# A minibinder against a Bacillota DUF503 domain-containing protein

The target was a DUF503 domain-containing protein from Bacillota.

Target sequence: MGVRSKTVFVGVLTVELFCHAAMSLKDKRRVLRSLLDRLRGRYNVACAEVDGHDRWQVATIGIASVSNSANHLQDLLAGVLRFIQSSVELEVMDHQVEIW

Starting binder sequence: MRDLTEEELIGIAEIIAVAMAEAKSPEERREKREAYKEVLEEHGEALFEGKTEEEQERFAREIAEKARRRLEERRAQ

Co-folded model of the target and the binder:
């Protein structure tokens, strides 16, 4: 046990997505809203879309949770990532997981 | 030791998720992580106090503001 007496851990998952099935910006927003709603309903996480991409088919979403268990956060975020990767409307281009 | 309530998670986690996803470089991401970690270590025990949803949102905004000030102080030097 090399871990200090830490009581708060933060888990962060950042995902870059390509909405290959979207035919318009409206389509992309619908697909992402549906994804975020499903994540919030299925997992104990906060999530939000971050704007700023030049290509309208590209989106970045941030997902986070705070817990007193680092292992819980790792399992939770791995489950979230697998759920996103199973989408037929979206392709995961990149992701980054942090526990701090 | 207990798990956080859903209400305690929403306010702070959403702010952190956005801030981290907005980082444009590995260095900016590390700076944001350090700032949020420092503020949470100073105020983290308050996360586990019973709070209303309104109190949690106010606390989350205070955490975010303190983290922004830490980042500004580092850049202003």

All structures and binding effects described here were predicted by computation, not measured.

## The second helix and the target's V8

The first step, L40->I with L47->I in the binder's second helix, seemed to help predicted binding. L40 had only grazed the target's V10 and W100, whereas I40 rested on V8 and V10. Position 47 loosened its hold on V8, but the binder's F48 gained the target's V66, S67 and N68. The branched side chains may together have seated this helix better on the nonpolar strands. The variant became the incumbent, the design to beat.

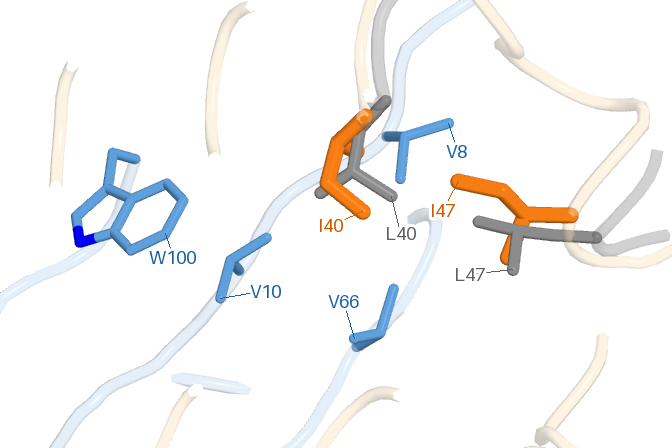
L40->I and L47->I near the target's V8, V10, V66 and W100, with old side chains gray, new ones orange and target residues blue. Dashes in these pictures mark polar contacts in a single prediction; the text goes by what most predictions agree on, which may be fewer bonds.

The predicted affinity of the I12->K, I47->P, F48->W variant fell sharply, and no reliable complex emerged. The binder's I12 and I47 had lightly touched the target's V66, while F48 lay against V8, V66, S67 and N68. A charge beside valine, a proline within a helix and a larger ring were all plausible liabilities. The incumbent stayed.

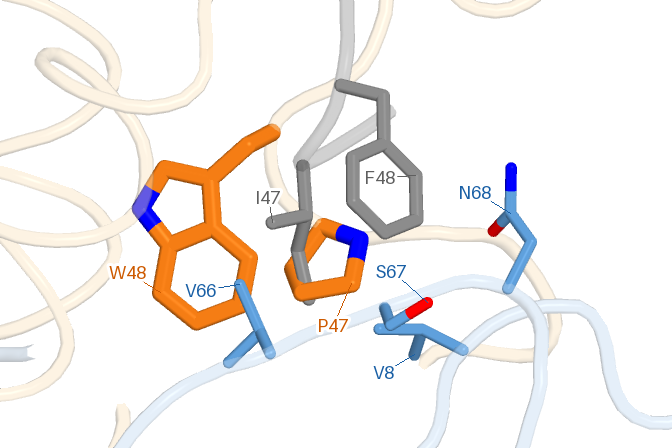
F48->W and I47->P beside the target's V8, V66, S67 and N68.

## The first two helices along the strands

With L9->A, A13->F and I40->L, the modelled interaction lost much of the incumbent's strength and had no dependable pose. In the first helix, L9 had skimmed the target's N44 and V66, and A13 had sat on its A64, where a phenyl ring may not have fitted. The reversion at position 40 also removed the isoleucine that lay on the target's V8 and V10. None of the changes was kept.

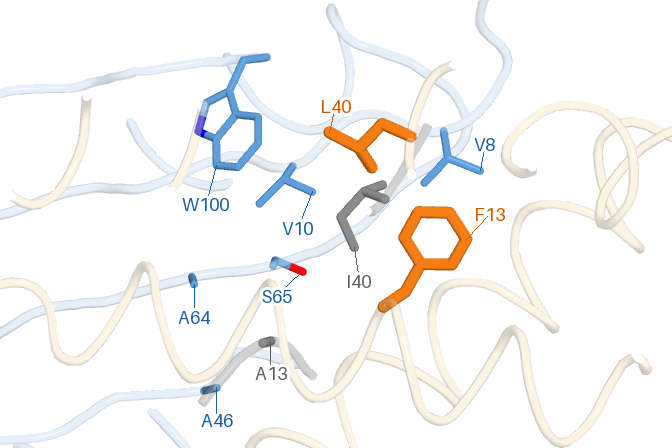
I40->L and A13->F with the target's V8, V10, A46, A64, S65 and W100.

Introducing M1->F, I12->R and G44->Y brought a steep decline in predicted binding, leaving the placement uncertain. The binder's M1 had made no lasting contact, and I12 and G44 had only brushed the target's V66 and V8, respectively. Tyrosine may have needed room that glycine left free. Position 12 had also now taken a positive charge in two rejected variants, though never alone.

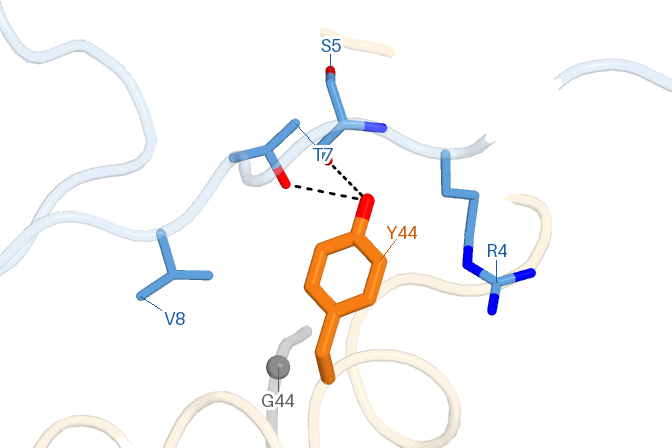
G44->Y near the target's R4, S5, T7 and V8.

When A21->M, R33->A and E45->Q were applied, computed binding dropped far below the incumbent's, with no convincing docking. The binder's R33 had formed a salt bridge with the target's E98 and leaned on W100, roles beyond the reach of alanine. Methionine added bulk where A21 met the target's V50, while E45 had been only marginally in touch with T7 and V8.

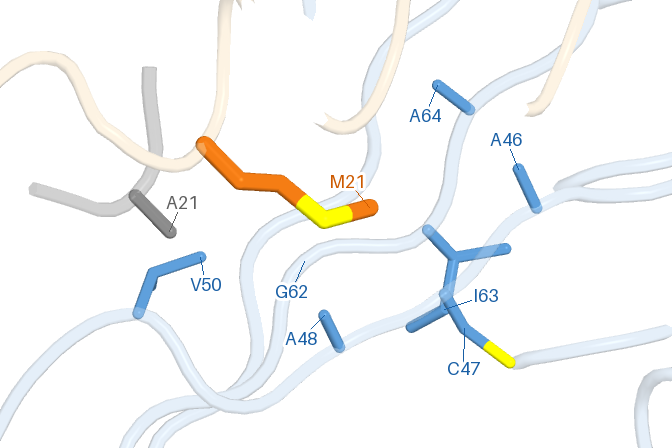
A21->M with the target's A46, C47, A48, V50, G62, I63 and A64.

Carrying I16->A and T52->S, the binder was predicted to be much weaker than the incumbent and found no trustworthy pose. T52 lay in a binder loop without steady target contact, whereas I16 covered the target's V10 and W100. Trimming that hydrophobic side chain was the likelier cause, although the loop change was not tested separately.

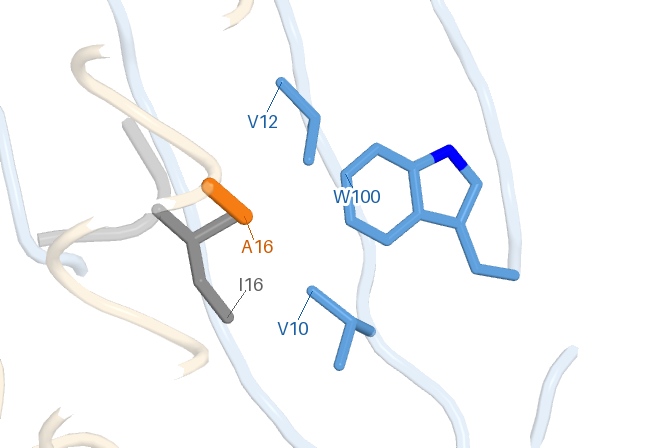
I16->A beside the target's V10, V12 and W100.

The combination of A13->F, R33->N and F48->M appeared to hurt predicted binding badly, and its pose was unresolved. Phenylalanine again replaced the small residue facing the target's A64. Asparagine, short and neutral, could not reproduce the salt bridge to the target's E98, and flexible methionine replaced the flat ring lying on V8 and V66 through N68. The incumbent was retained.

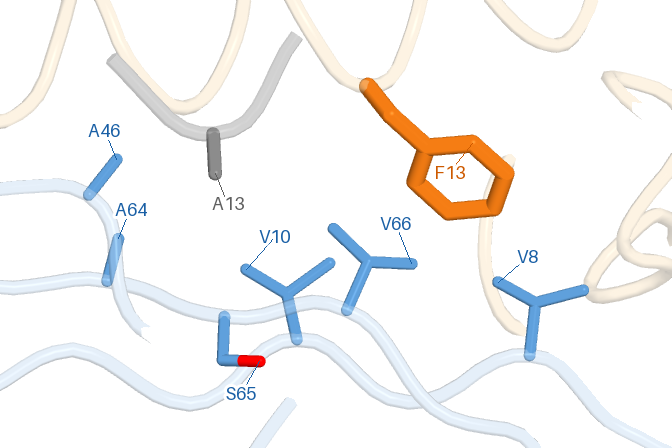
A13->F, laid onto the earlier design's pose, with the target's V8, V10, A46, A64, S65 and V66.

For the A13->F, R29->F, E45->I variant, computed affinity decreased greatly and no credible arrangement was found. The binder's R29 had hydrogen-bonded to the target's T14 and Q96, which a phenyl ring cannot do, while E45 had offered little contact to lose. Every variant with F13 had fared poorly, consistent with crowding at the target's A64, but each carried other suspects.

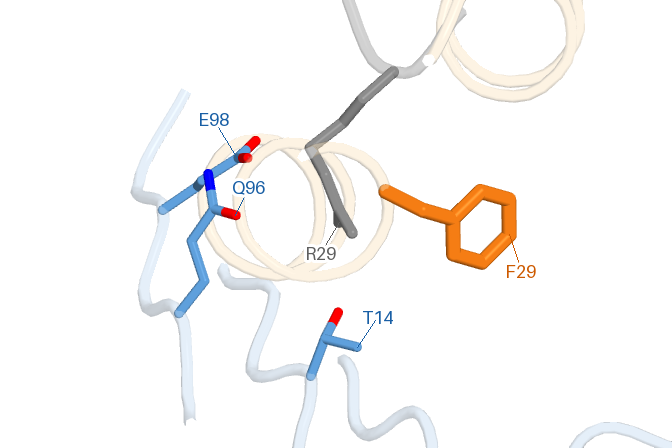
R29->F, laid onto the earlier design's pose, near the target's T14, Q96 and E98.

The A17->P, K32->I, E45->P variant lost a great deal of predicted strength against the incumbent and could not be placed with confidence. The binder's A17 had nestled against the target's G62, I63 and A64; K32 had no steady partner, and E45 grazed T7 and V8. Proline lacks the backbone hydrogen that helices use for bonding, so either proline could have disturbed the fold.

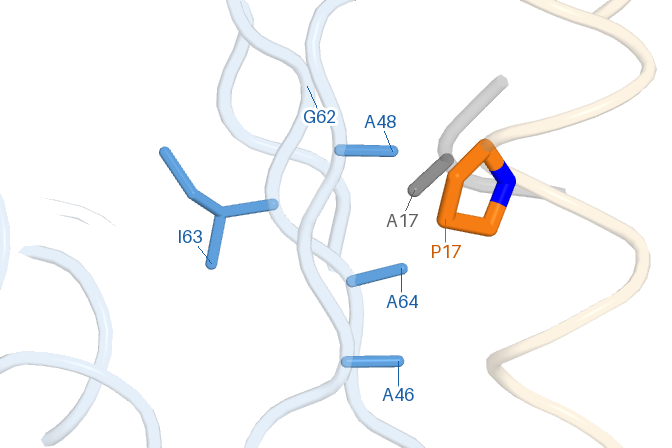
A17->P beside the target's A46, A48, G62, I63 and A64.

## The three helices and the target's N44 to N68

Introducing A17->P, I40->L and A64->V gave a large improvement in predicted binding, and this variant became the incumbent. P17 kept the target's G62, I63 and A64 and added A46 and C47, its compact ring apparently suiting this patch of mostly small residues. In the third helix, the binder's A64 had made no steady contact, but V64 reached the target's N44, V45, S65 and V66. L40 held the target's V10 and released V8.

The pose shifted as well. The binder's I16 traded the target's V10 for V12 and A64, and R29 settled against T14, while A13 left the target's A64 and F48 left V66. No single change could take the credit. Still, A17->P and I40->L had each appeared in a rejected variant, so their effects evidently depended on the changes around them.

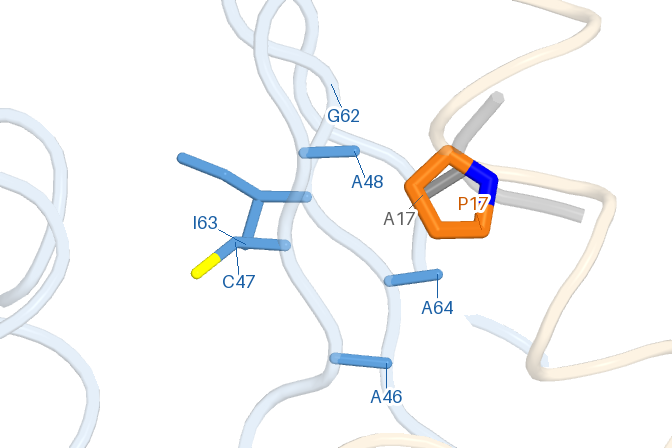
A17->P with the target's A46, C47, A48, G62, I63 and A64.

Once P17->D, F48->Y and E65->W were applied, modelled binding went down steeply and the pose became unreliable. Aspartate put a charge where proline had met a largely nonpolar patch, probably at a cost in lost hydration. Tyrosine added a hydroxyl to the ring lying on the target's T7, V8, S67 and N68, and bulky tryptophan replaced a glutamate that scarcely reached its N44. The incumbent stood.

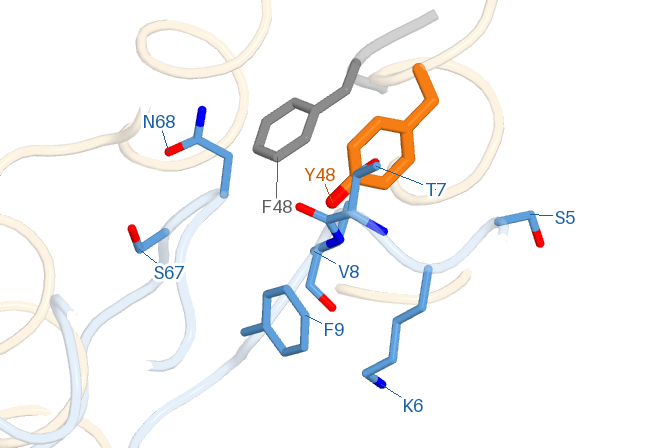
F48->Y, laid onto the earlier design's pose, with the target's S5, K6, T7, V8, F9, S67 and N68.

Bearing A21->G, F48->V and R68->V, the binder was probably far weaker than the incumbent, with no well-defined complex predicted. Each change shortened a contacting side chain: A21 had touched the target's V50 and T60, F48 the patch around V8, and R68 the target's R40. Glycine and valine also favor helices less than alanine and arginine do, which may have compounded the loss.

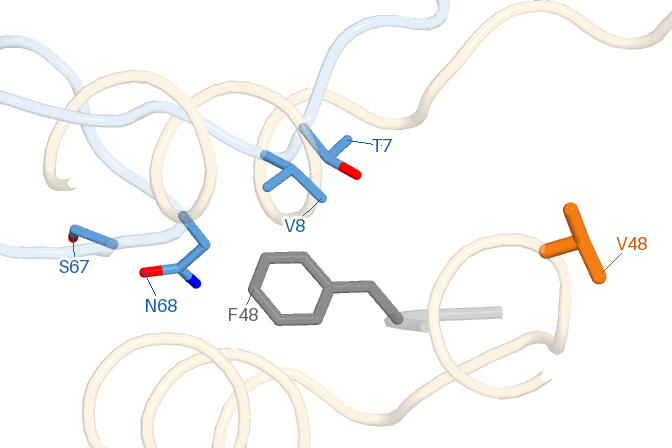
F48->V, laid onto the earlier design's pose, beside the target's T7, V8, S67 and N68.

Together, A21->H, Q56->S and R75->K seemed very damaging to predicted binding, although a pose was obtained. H21 lost the target's V50 and T60, and the shorter S56 lost the hydrogen bond to its N68. K75 gave up a salt bridge to the target's E49, along with an unfavorable closeness to its R33 and R40.

Elsewhere, the binder's M20 came off the target's V12 and W100, and I16 off its A64. New contacts from L9, L40 and R61 to the target's V66, W100 and N44, respectively, did not compensate. Histidine may have been too large to let the first helix lie close, and the variant was dropped.

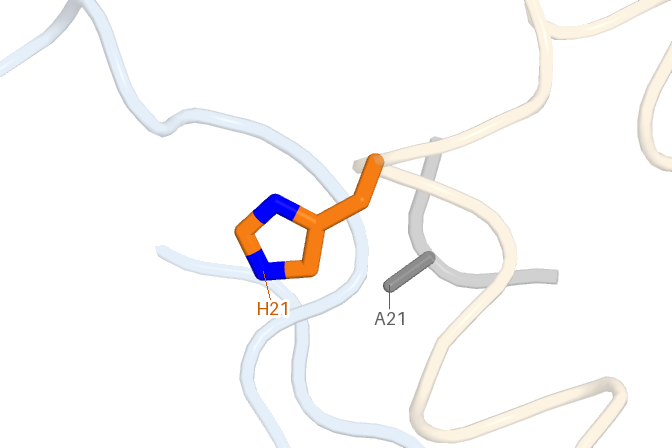
A21->H, with the old binder laid onto the new pose and no target residue close enough to be drawn.

The R29->N, R33->L, V64->T variant's predicted affinity decreased heavily, and its position on the target was uncertain. Both binder arginines had formed salt bridges with the target's E98, with R29 also bonding to T14 and Q96 and R33 resting on W100. Neither replacement could pair with that charge. Threonine kept valine's shape but brought a hydroxyl to the contact with the target's V45 and V66.

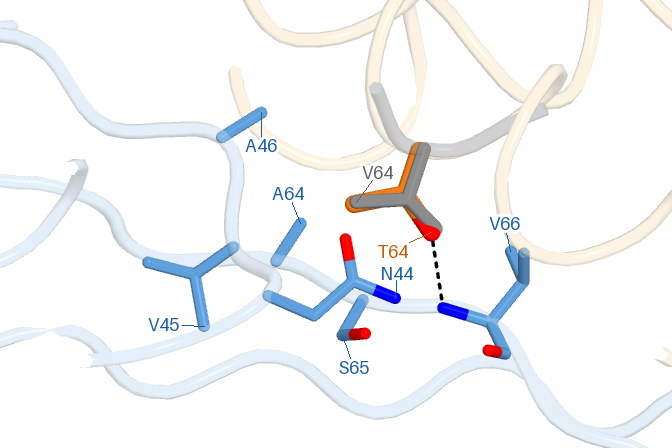
V64->T among the target's N44, V45, A46, A64, S65 and V66.

With P17->L, M20->E and A21->R, the computed interaction fell well short of the incumbent's and lacked a believable pose. Larger side chains replaced P17 over the target's G62 and A21 against its V50 and T60, while a charge replaced the methionine covering V12 and W100. This face of the first helix probably needed to remain compact and nonpolar.

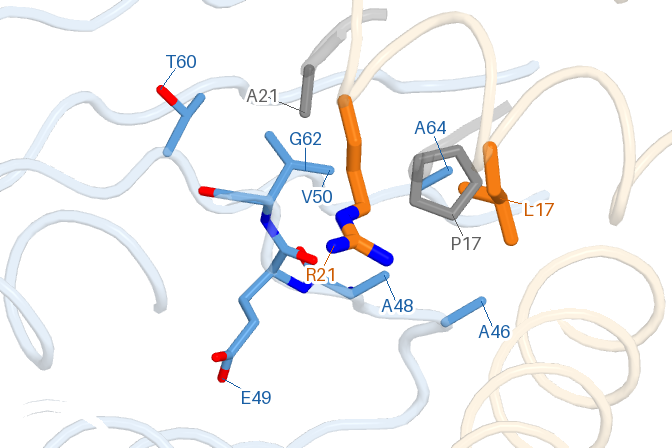
P17->L and A21->R, laid onto the earlier design's pose, with the target's A46, A48, E49, V50, T60, G62 and A64.

## Around the target's W100

Introducing M20->L, R68->W and L71->F produced a severe decline in predicted binding, again without a secure pose. Leucine preserved hydrophobicity beside the target's V12 and W100 but lacked methionine's reach and flexibility. In the third helix, aromatic rings replaced the side chains touching the target's R40 and A46. Poor shape matching was a plausible cause, and the incumbent remained.

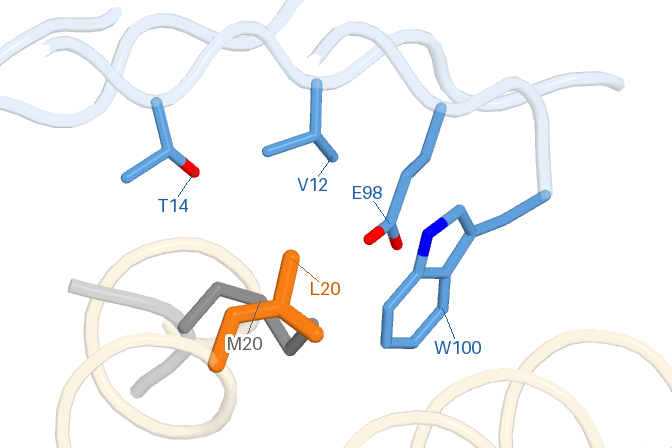
M20->L near the target's V12, T14, E98 and W100.

When K32->V, E38->K and H43->R were applied, predicted binding went up, and the changes were kept. None of these second-helix positions had steadily touched the target, and afterward only V32 did, brushing W100. The binder's E45 gained a backbone hydrogen bond to the target's T7, while I16 lost the target's A64 and R29 lost T14. These contacts did not clearly explain the gain.

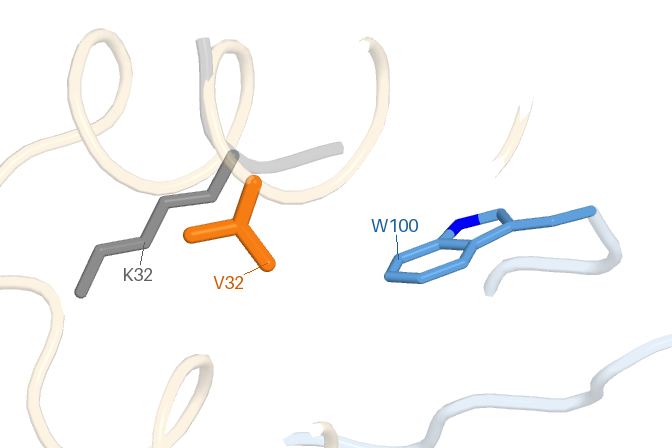
K32->V beside the target's W100.

## The assembled interface

That variant was the best overall, with a confidently modelled interface and far better predicted binding than the start. It carried A17->P, K32->V, E38->K, H43->R, L47->I and A64->V, with position 40 back at leucine.

Final binder sequence: MRDLTEEELIGIAEIIPVAMAEAKSPEERREVREAYKKVLEERGEAIFEGKTEEEQERFAREIVEKARRRLEERRAQ

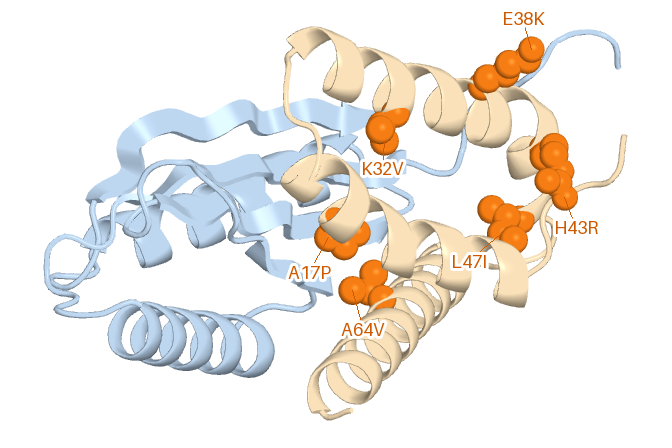
The whole final complex, with the target pale blue, the binder pale orange and side chains that differ from the start as orange spheres.

The predictions favored nonpolar coverage of the target's strands. The binder's I16 and M20 covered V12 and W100, with Y36, K37 and L40 also surrounding that tryptophan, and I47 and F48 lay on V8. Compact side chains suited the close approaches: P17 over the target's A46, C47 and G62 through A64, A21 against V50 and T60, and V64 against V45 and V66. Long polar side chains completed the interface, pairing the binder's R33, E72 and R75 with the target's E98, R40 and E49, respectively, and its Q56 with N68.

The predictions disfavored variants with bulk at binder positions 13 or 21, charge at 12, 17 or 20, a trimmed I16, or any tested replacement of R33 or F48. Because every step combined changes, these were preferences inferred from groups, not isolated effects of single residues.